Reading a nanobody's interface with a DUF2922 protein

The surface this nanobody covers is made of a helix, neighbouring strands and the loops around them, mostly hydrophobic with some polar and charged side chains. It belongs to our target, a DUF2922 domain-containing protein from Lactobacillus. Every structure and outcome here is computed, so treat each effect on binding as a model's presumably reasonable guess rather than a measurement.

Target sequence: MAKNTKTTKTLRLTFLDTNNKKNSLTIMTAKPDMEEAEVRSAMTKIASANVFEKEGVGLYHAAQSAAYVERTVSDIFDDSAADKN

Starting nanobody: QVQLQESGGGTVQPGGSLKLSCSAAPENGGFGFIMGWFRQAPGQEREFVAGINLVFDTTYYADSVKGRFTISRDNAMNAVYLQMNSVKAEDTAVYYCAATWNLDGIRRRESYAYWGQGTQVTVSS

The predicted pose of the binder on its target:
Amino acid sequence: MAKNTKTTKTLRLTFLDTNNKKNSLTIMTAKPDMEEAEVRSAMTKIASANVFEKEGVGLYHAAQSAAYVERTVSDIFDDSAADKN
Amino acid sequence: QVQLQESGGGTVQPGGSLKLSCSAAPENGGFGFIMGWFRQAPGQEREFVAGINLVFDTTYYADSVKGRFTISRDNAMNAVYLQMNSVKAEDTAVYYCAATWNLDGIRRRESYAYWGQGTQVTVSS
Repeated sequence: MAKNTKTTKTLRLTFLDTNNKKNSLTIMTAKPDMEEAEVRSAMTKIASANVFEKEGVGLYHAAQSAAYVERTVSDIFDDSAADKN
Repeated sequence: QVQLQESGGGTVQPGGSLKLSCSAAPENGGFGFIMGWFRQAPGQEREFVAGINLVFDTTYYADSVKGRFTISRDNAMNAVYLQMNSVKAEDTAVYYCAATWNLDGIRRRESYAYWGQGTQVTVSS
């Protein structure tokens, strides 16, 4: 089997919900290398929209932190790639 | 719930210009995080034309329209526009406005949750 190694870079936005608990939102297609001000502006827009709620708790209420997260996956073995023929 | 209505379609000569509009009844401040325009010619699949990510203030275009079409927004009017310049016969299609709260996949039709009914654009000489 091929030595597949894949690296992805995603943006993790961490908010406090309306109960002051942490909730994270991951953006798979975010621009790389955004500066703090740009990311804070995006988080303000997400919080102001207030469209994500679970059982009366607004999930993305106040911005707390943001980070780029890089994941590298190197396959050892993967039977699911043997296609559904 | 987001209800989308396109307008501004019609007949235009090659090389001409046309401006399409998409309006929505806002829910808590807007149409979604991402707005897109797609088009479908007879016998073809619906294809991406242009999109705007309202959270990160970025715009995206299909290669076939880049440099000729411009997507823009007007938050005061809850509207998104597609300015079509230097139109060609191959731009003839039904144009659909679409929206989603999903922040990923701006070019992918299946990422969009809300669709308008479409407006016909016909480029004829």

Residues are numbered sequentially along each chain, without an antibody numbering scheme. The binder reaches the target with its three variable loops, CDR1, CDR2 and CDR3. Each candidate is made from the running best and compared with it, beginning with the starting nanobody.

Would F33Y, F56L and D104E together strengthen the binder's modelled grip? Prediction: no, they weaken it greatly. Originally, binder Phe33 in CDR1 rests on target Ile46, Ala49 and Phe52, and binder Phe56 in CDR2 nestles among target Leu11, Ile27, Met34 and Ala42. Binder Asp104 in CDR3 lies along target Ile27, Met28 and Thr29, hydrogen bonding to the Met28 and Thr29 backbone and the Thr29 side chain. The candidate has no reliable placement, so its new contacts are unknown.

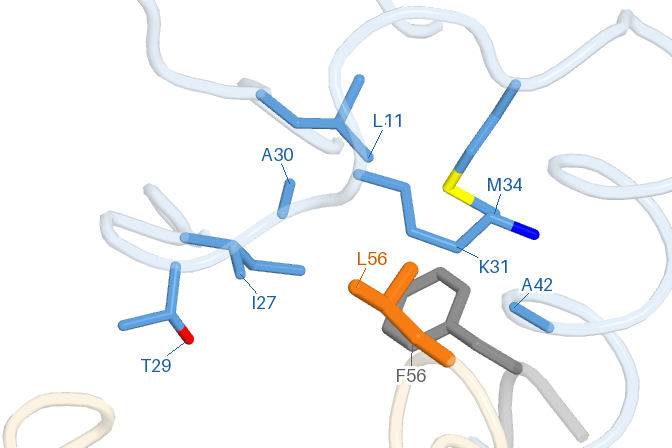
F56L near target Leu11, Ile27, Met34 and Ala42, with the old side chain gray, the new one orange and target residues blue. The close-ups each come from a single predicted structure, whose polar contacts are dashed; the text counts only contacts that most of the models share.

True or false: a candidate with F33R, D57S and D104R is expected to bind about as well as the running best? Prediction: false; it binds far worse. Its position is uncertain. Serine cannot keep the salt bridge from binder Asp57 in CDR2 to target Lys45, and the arginines replace a hydrophobic ring and a short hydrogen bond acceptor with long positive chains. Any of these could be costly.

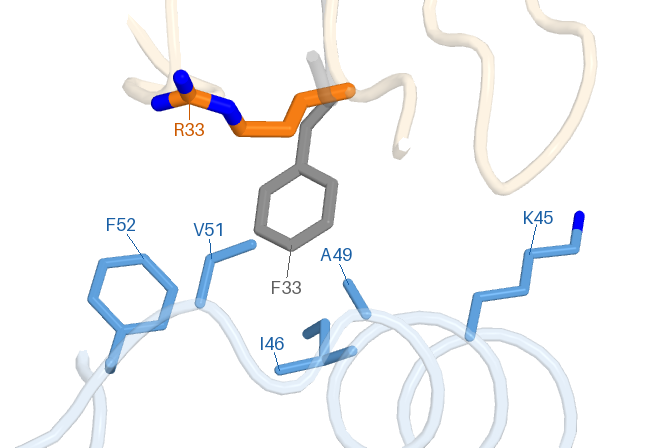
F33R overlaid on the earlier pose, near target Ile46, Ala49 and Phe52.

What would you expect N28K, F56V and D104Y to do to binding, if anything? Prediction: probably weaken it. Binder Asn28 in CDR1 only grazes target Ala49, so the likelier causes are shrinking binder Phe56 and swapping binder Asp104 for a bulky ring. Without a dependable pose, that remains an inference.

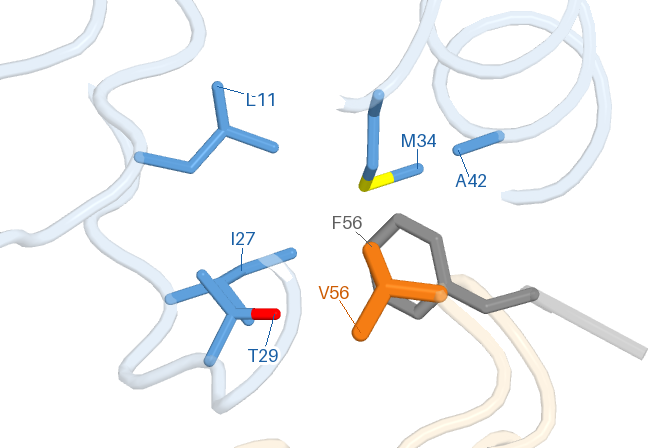
F56V near target Leu11, Ile27, Met34 and Ala42.

If F33L, F56N and D57Y were adopted, would they be worth keeping? Prediction: no, binding declines steeply. The model cannot settle on a placement. Both phenylalanines give way to smaller side chains, one of them polar, and the negative partner of target Lys45 disappears.

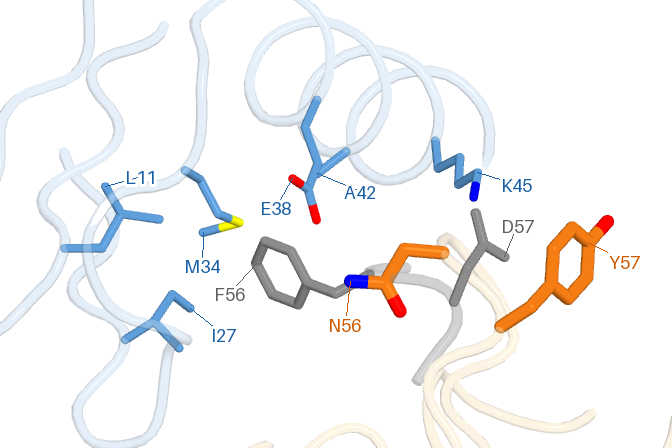
F56N and D57Y overlaid on the earlier pose, near target Ile27, Met34, Ala42 and Lys45.

What happens to predicted affinity when L54M, L103N, D104G and G105R are introduced? Prediction: it falls sharply. Beforehand, binder Leu54 in CDR2 makes a backbone hydrogen bond with target Lys45. In CDR3, binder Leu103 sits against target Ile27 and Ile46, and binder Gly105 skims target Thr29. No trustworthy pose emerges, perhaps because asparagine suits the isoleucines poorly and glycine lacks aspartate's hydrogen bonding side chain.

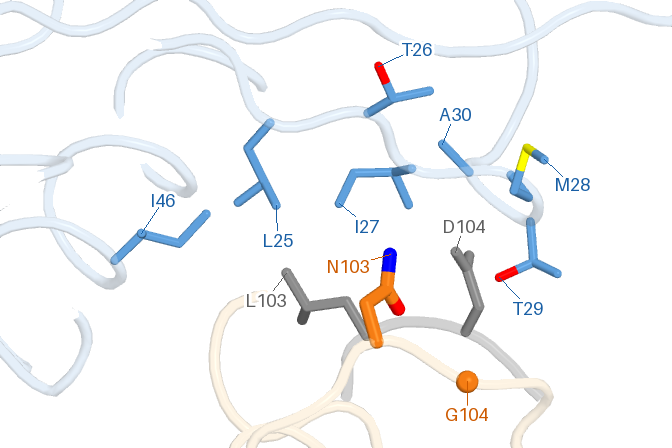
L103N and D104G overlaid on the earlier pose, near target Ile27, Met28, Thr29 and Ile46.

Is I34V an upgrade over the running best for modelled binding? Prediction: yes, it's an upgrade. Neither isoleucine nor valine at this CDR1 position keeps in contact with the target, so contacts do not explain the gain. The smaller side chain might influence how neighbouring binder Phe33 sits. This candidate becomes the running best.

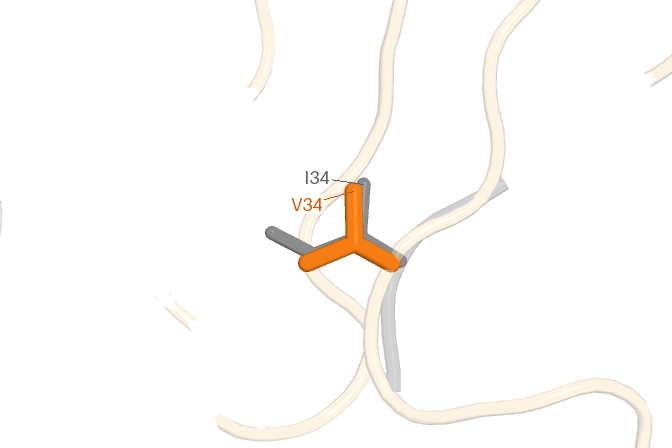
I34V, with no target residue close enough to draw.

Would F56Y strengthen the modelled grip? Prediction: no, it weakens it greatly. One added hydroxyl is enough to leave the binder without a reliable placement. The patch formed by target Leu11, Ile27, Met34 and Ala42 may have no room for that group, or no partner to replace the water it would shed.

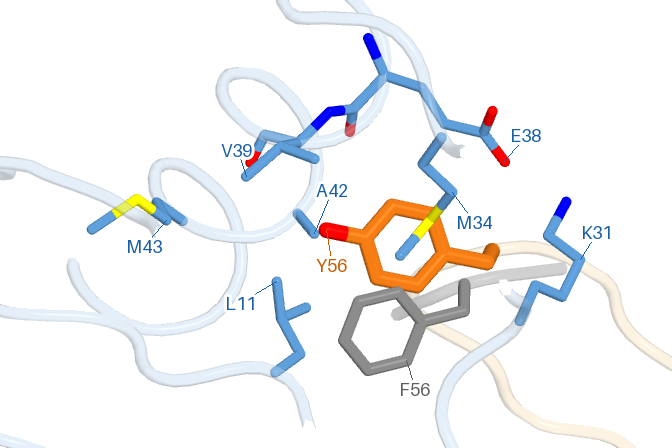
F56Y overlaid on the earlier pose, near target Leu11, Met34, Val39 and Ala42.

True or false: the F56T candidate and the running best are expected to bind about equally? Prediction: false; the candidate binds far worse. Its pose is also uncertain. Threonine is small and partly polar, and probably leaves much of the same patch uncovered. Taken with tyrosine, this suggests a site that needs both a close fit and a nonpolar surface.

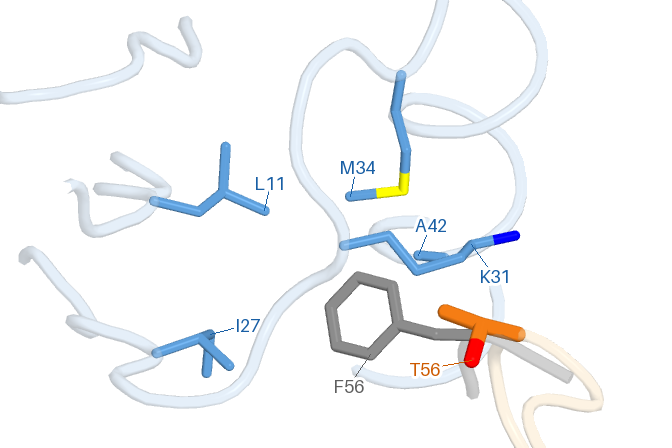
F56T overlaid on the earlier pose, near target Leu11, Ile27, Met34 and Ala42.

What would you expect V55L, F56M and D57H to do to binding? Prediction: probably weaken it severely. Binder Val55 in CDR2 normally fits against target Ala42 and Ile46, with a backbone hydrogen bond to target Lys45. The candidate enlarges it, trades the adjacent ring for a flexible chain and removes the salt bridge's acid. No convincing pose results, and the effects cannot be separated.

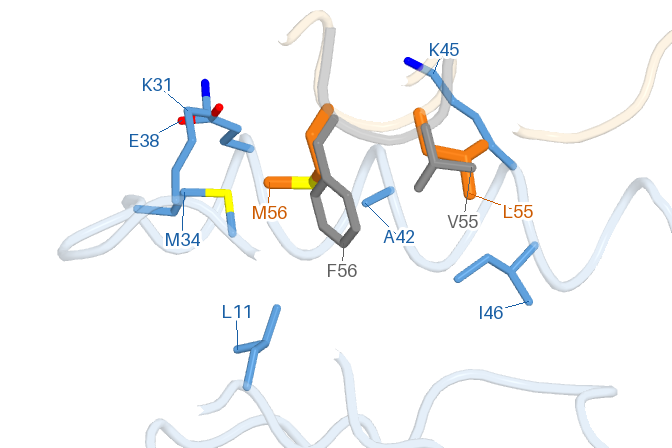
F56M and V55L overlaid on the earlier pose, near target Met34, Ala42, Lys45 and Ile46.

If F33Y, F56R, T58G and Y60F were adopted, would they be worth keeping? Prediction: no, binding declines heavily. In the running best's CDR2, Thr58 leans on target Lys31 and Tyr60 brushes target Thr29. The candidate cannot be placed reliably. A charged arginine at binder position 56 is a natural suspect, though it is not tested alone.

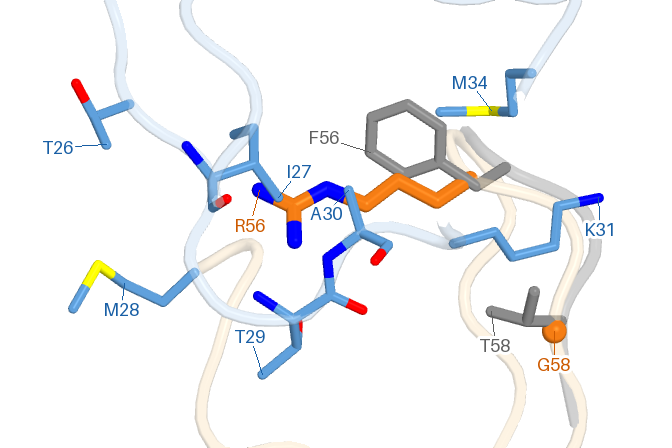
F56R and T58G overlaid on the earlier pose, near target Ile27, Thr29, Lys31 and Met34.

What happens to predicted affinity when G30A, L54Q and G105W are introduced? Prediction: it rises. Binder Trp105 lies against target Thr29, which glycine only skimmed, and binder Ala30 in CDR1 gains a light touch on target Val51. Binder Gln54 keeps the backbone hydrogen bond to target Lys45.

Elsewhere, binder Val55 loses its hydrogen bond to target Lys45, and binder Trp101 in CDR3 loses a contact with target Ala49. Arg73, in the binder's framework, is no longer close to the like charge of target Lys45. Added packing and reduced repulsion may outweigh the losses, but no single change can take the credit. All three enter the running best.

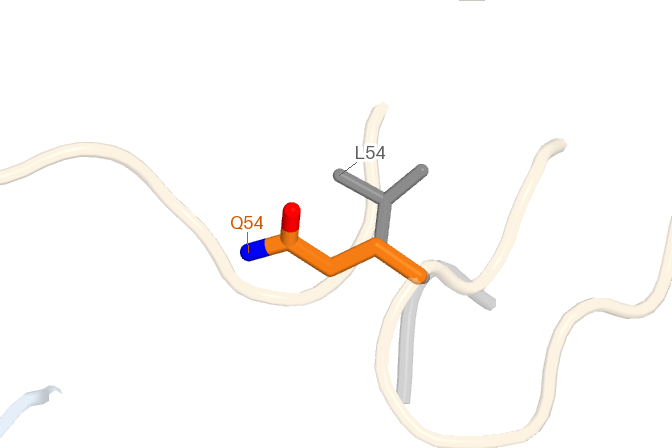
L54Q, with no target residue close enough to draw.

Is the combination of F33W, Q54R, V55L and D57S an upgrade for modelled binding? Prediction: no, it's a large downgrade. The pose becomes uncertain. Larger side chains at binder positions 33 and 55 may crowd the target's helix, while adding arginine and removing aspartate makes CDR2 more positive near target Lys45.

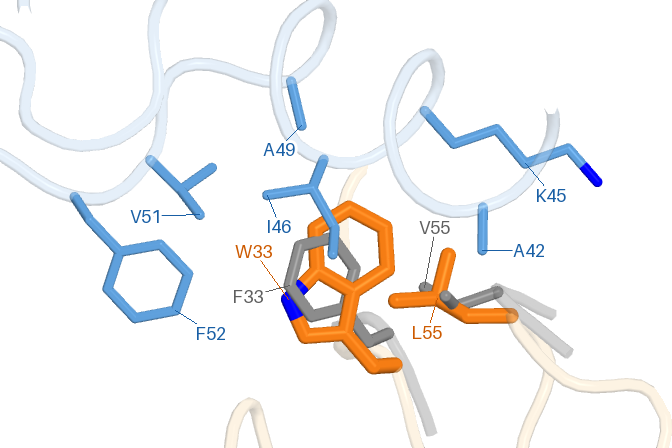
F33W and V55L near target Ala42, Ile46, Ala49 and Phe52.

Would A30S, F33L, V55L and L103F strengthen the modelled grip? Prediction: no, they weaken it greatly. Binder Ala30 has only a marginal contact, but Phe33, Val55 and Leu103 all converge on target Ile46. Their replacements are still hydrophobic, yet no dependable pose is found, which suggests that shape matters here too.

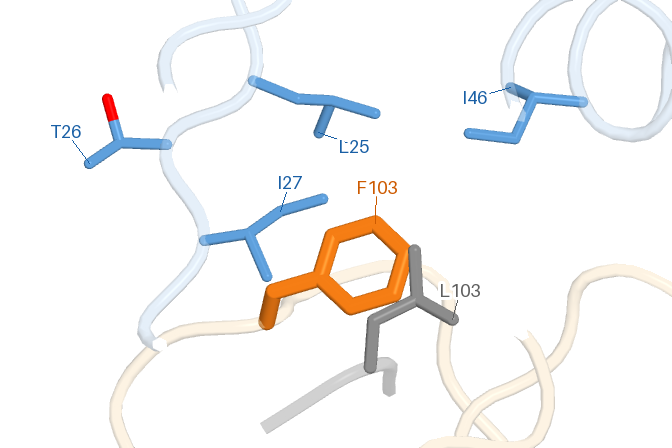
L103F near target Leu25, Thr26, Ile27 and Ile46.

True or false: the N28S candidate and the running best are expected to bind about equally? Prediction: true, about equally. By now binder Asn28 has no lasting contact with the target, and serine gains none. The running best stays as it is.

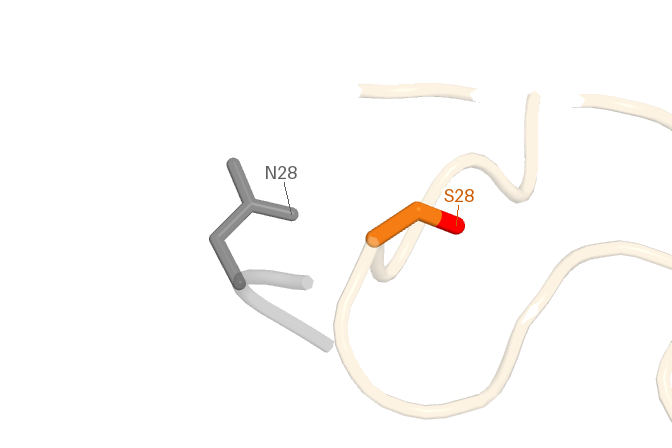
N28S with the old binder overlaid on the new pose, and no target residue close enough to draw.

What would you expect T58I, W101L and D104F to do to binding? Prediction: probably weaken it severely. In the running best, Thr58 just reaches target Lys31, and Trp101 covers target Val51 and Phe52. Leucine offers less surface than tryptophan, and phenylalanine cannot reproduce the side chain hydrogen bonds of binder Asp104. Either could explain why the placement becomes unreliable.

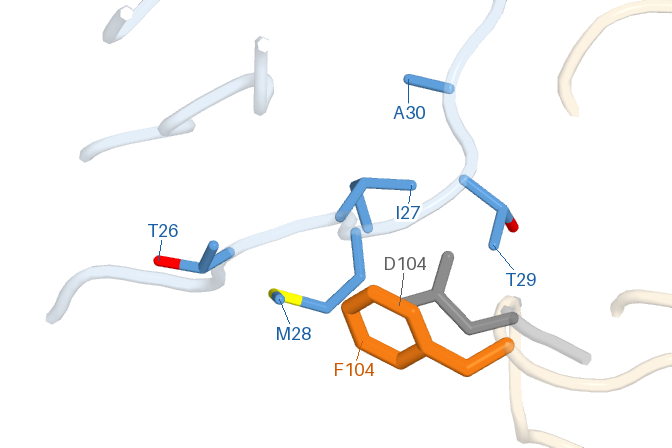
D104F overlaid on the earlier pose, near target Ile27, Met28 and Thr29.

If F31G were adopted, would it be worth keeping? Prediction: not especially; binding barely changes. Binder position 31 in CDR1 makes no steady contact with or without its ring, which probably explains why so large a chemical change matters so little. It is not carried forward.

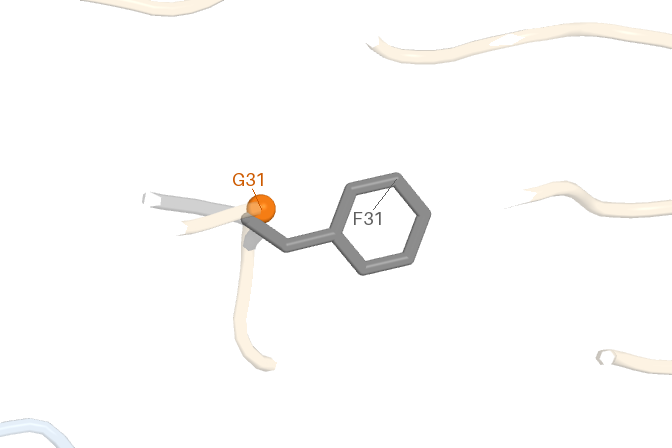
F31G, with no target residue close enough to draw.

What happens to predicted affinity when N28S, G32P, T59I and A113D are introduced? Prediction: it rises. Binder Ser28 now grazes target Val51, although N28S alone made no clear difference. Binder positions 32 in CDR1, 59 in CDR2 and 113 in CDR3 lack steady target contacts before and after. Proline might stiffen CDR1, but the contacts explain little. All four changes enter the running best.

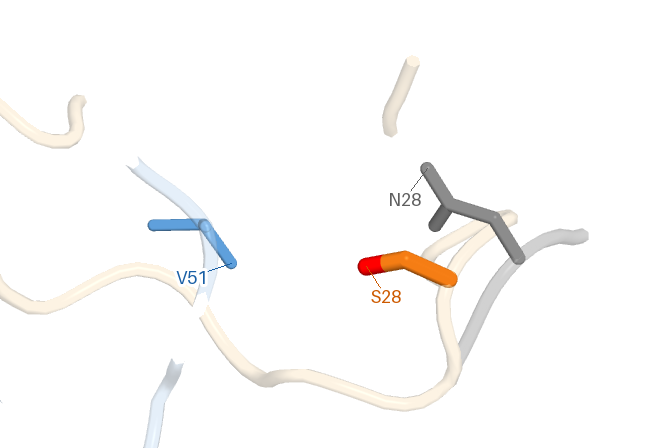
N28S near target Val51.

Is W101Y an upgrade over the running best for modelled binding? Prediction: no, it's a sideways move. Tyrosine rests on target Val51 as tryptophan does, so either ring appears adequate. Binder Trp105 gains a backbone hydrogen bond with target Thr29, without a clear overall benefit. The running best keeps Trp101.

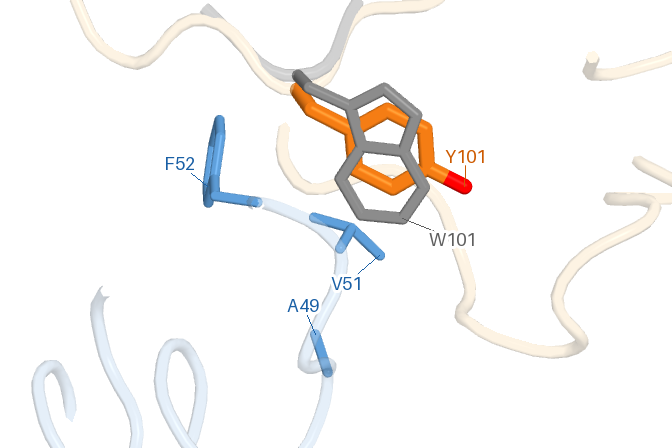
W101Y near target Ala49, Val51 and Phe52.

The best design overall carries N28S, G30A, G32P, I34V, L54Q, T59I, G105W and A113D. It is predicted to bind far better than the starting nanobody, with a confidently modelled interface.

Final sequence: QVQLQESGGGTVQPGGSLKLSCSAAPESGAFPFVMGWFRQAPGQEREFVAGINQVFDTIYYADSVKGRFTISRDNAMNAVYLQMNSVKAEDTAVYYCAATWNLDWIRRRESYDYWGQGTQVTVSS

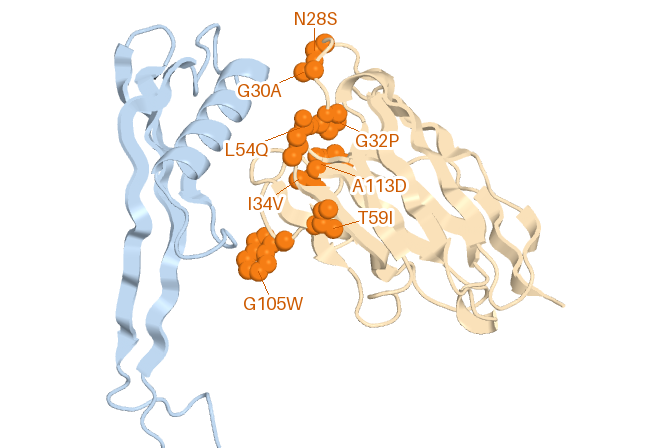
The final complex, with the target pale blue, the binder pale orange and side chains that differ from the start as orange spheres.

So what does this target want? The predictions favor a closely fitted hydrophobic core. Binder Phe56, against target Leu11, Ile27, Met34 and Ala42, has the most direct support, since tyrosine and threonine each cause a large predicted loss on their own. Around it, they favor keeping binder Phe33 on target Ile46, Ala49 and Phe52, compact Val55 on target Ala42 and Ile46, and Leu103 between target Ile27 and Ile46. Binder position 101 accepts tryptophan or tyrosine over target Val51.

They also favor two short acids: binder Asp57 paired with target Lys45, and binder Asp104 hydrogen bonding to target Met28 and Thr29. Like Phe33, Val55 and Leu103, these are only replaced in combinations, so their individual importance is inferred. At the edges, the best design has binder Gln54 making a backbone hydrogen bond with target Lys45, Thr58 against target Lys31, and Trp105 against target Thr29.

On these predictions, avoid resizing the core side chains, putting polar groups into the hydrophobic patch, or giving up either acid. The predicted gains come from the rim and from residues without steady target contact, with the core side chains left in place.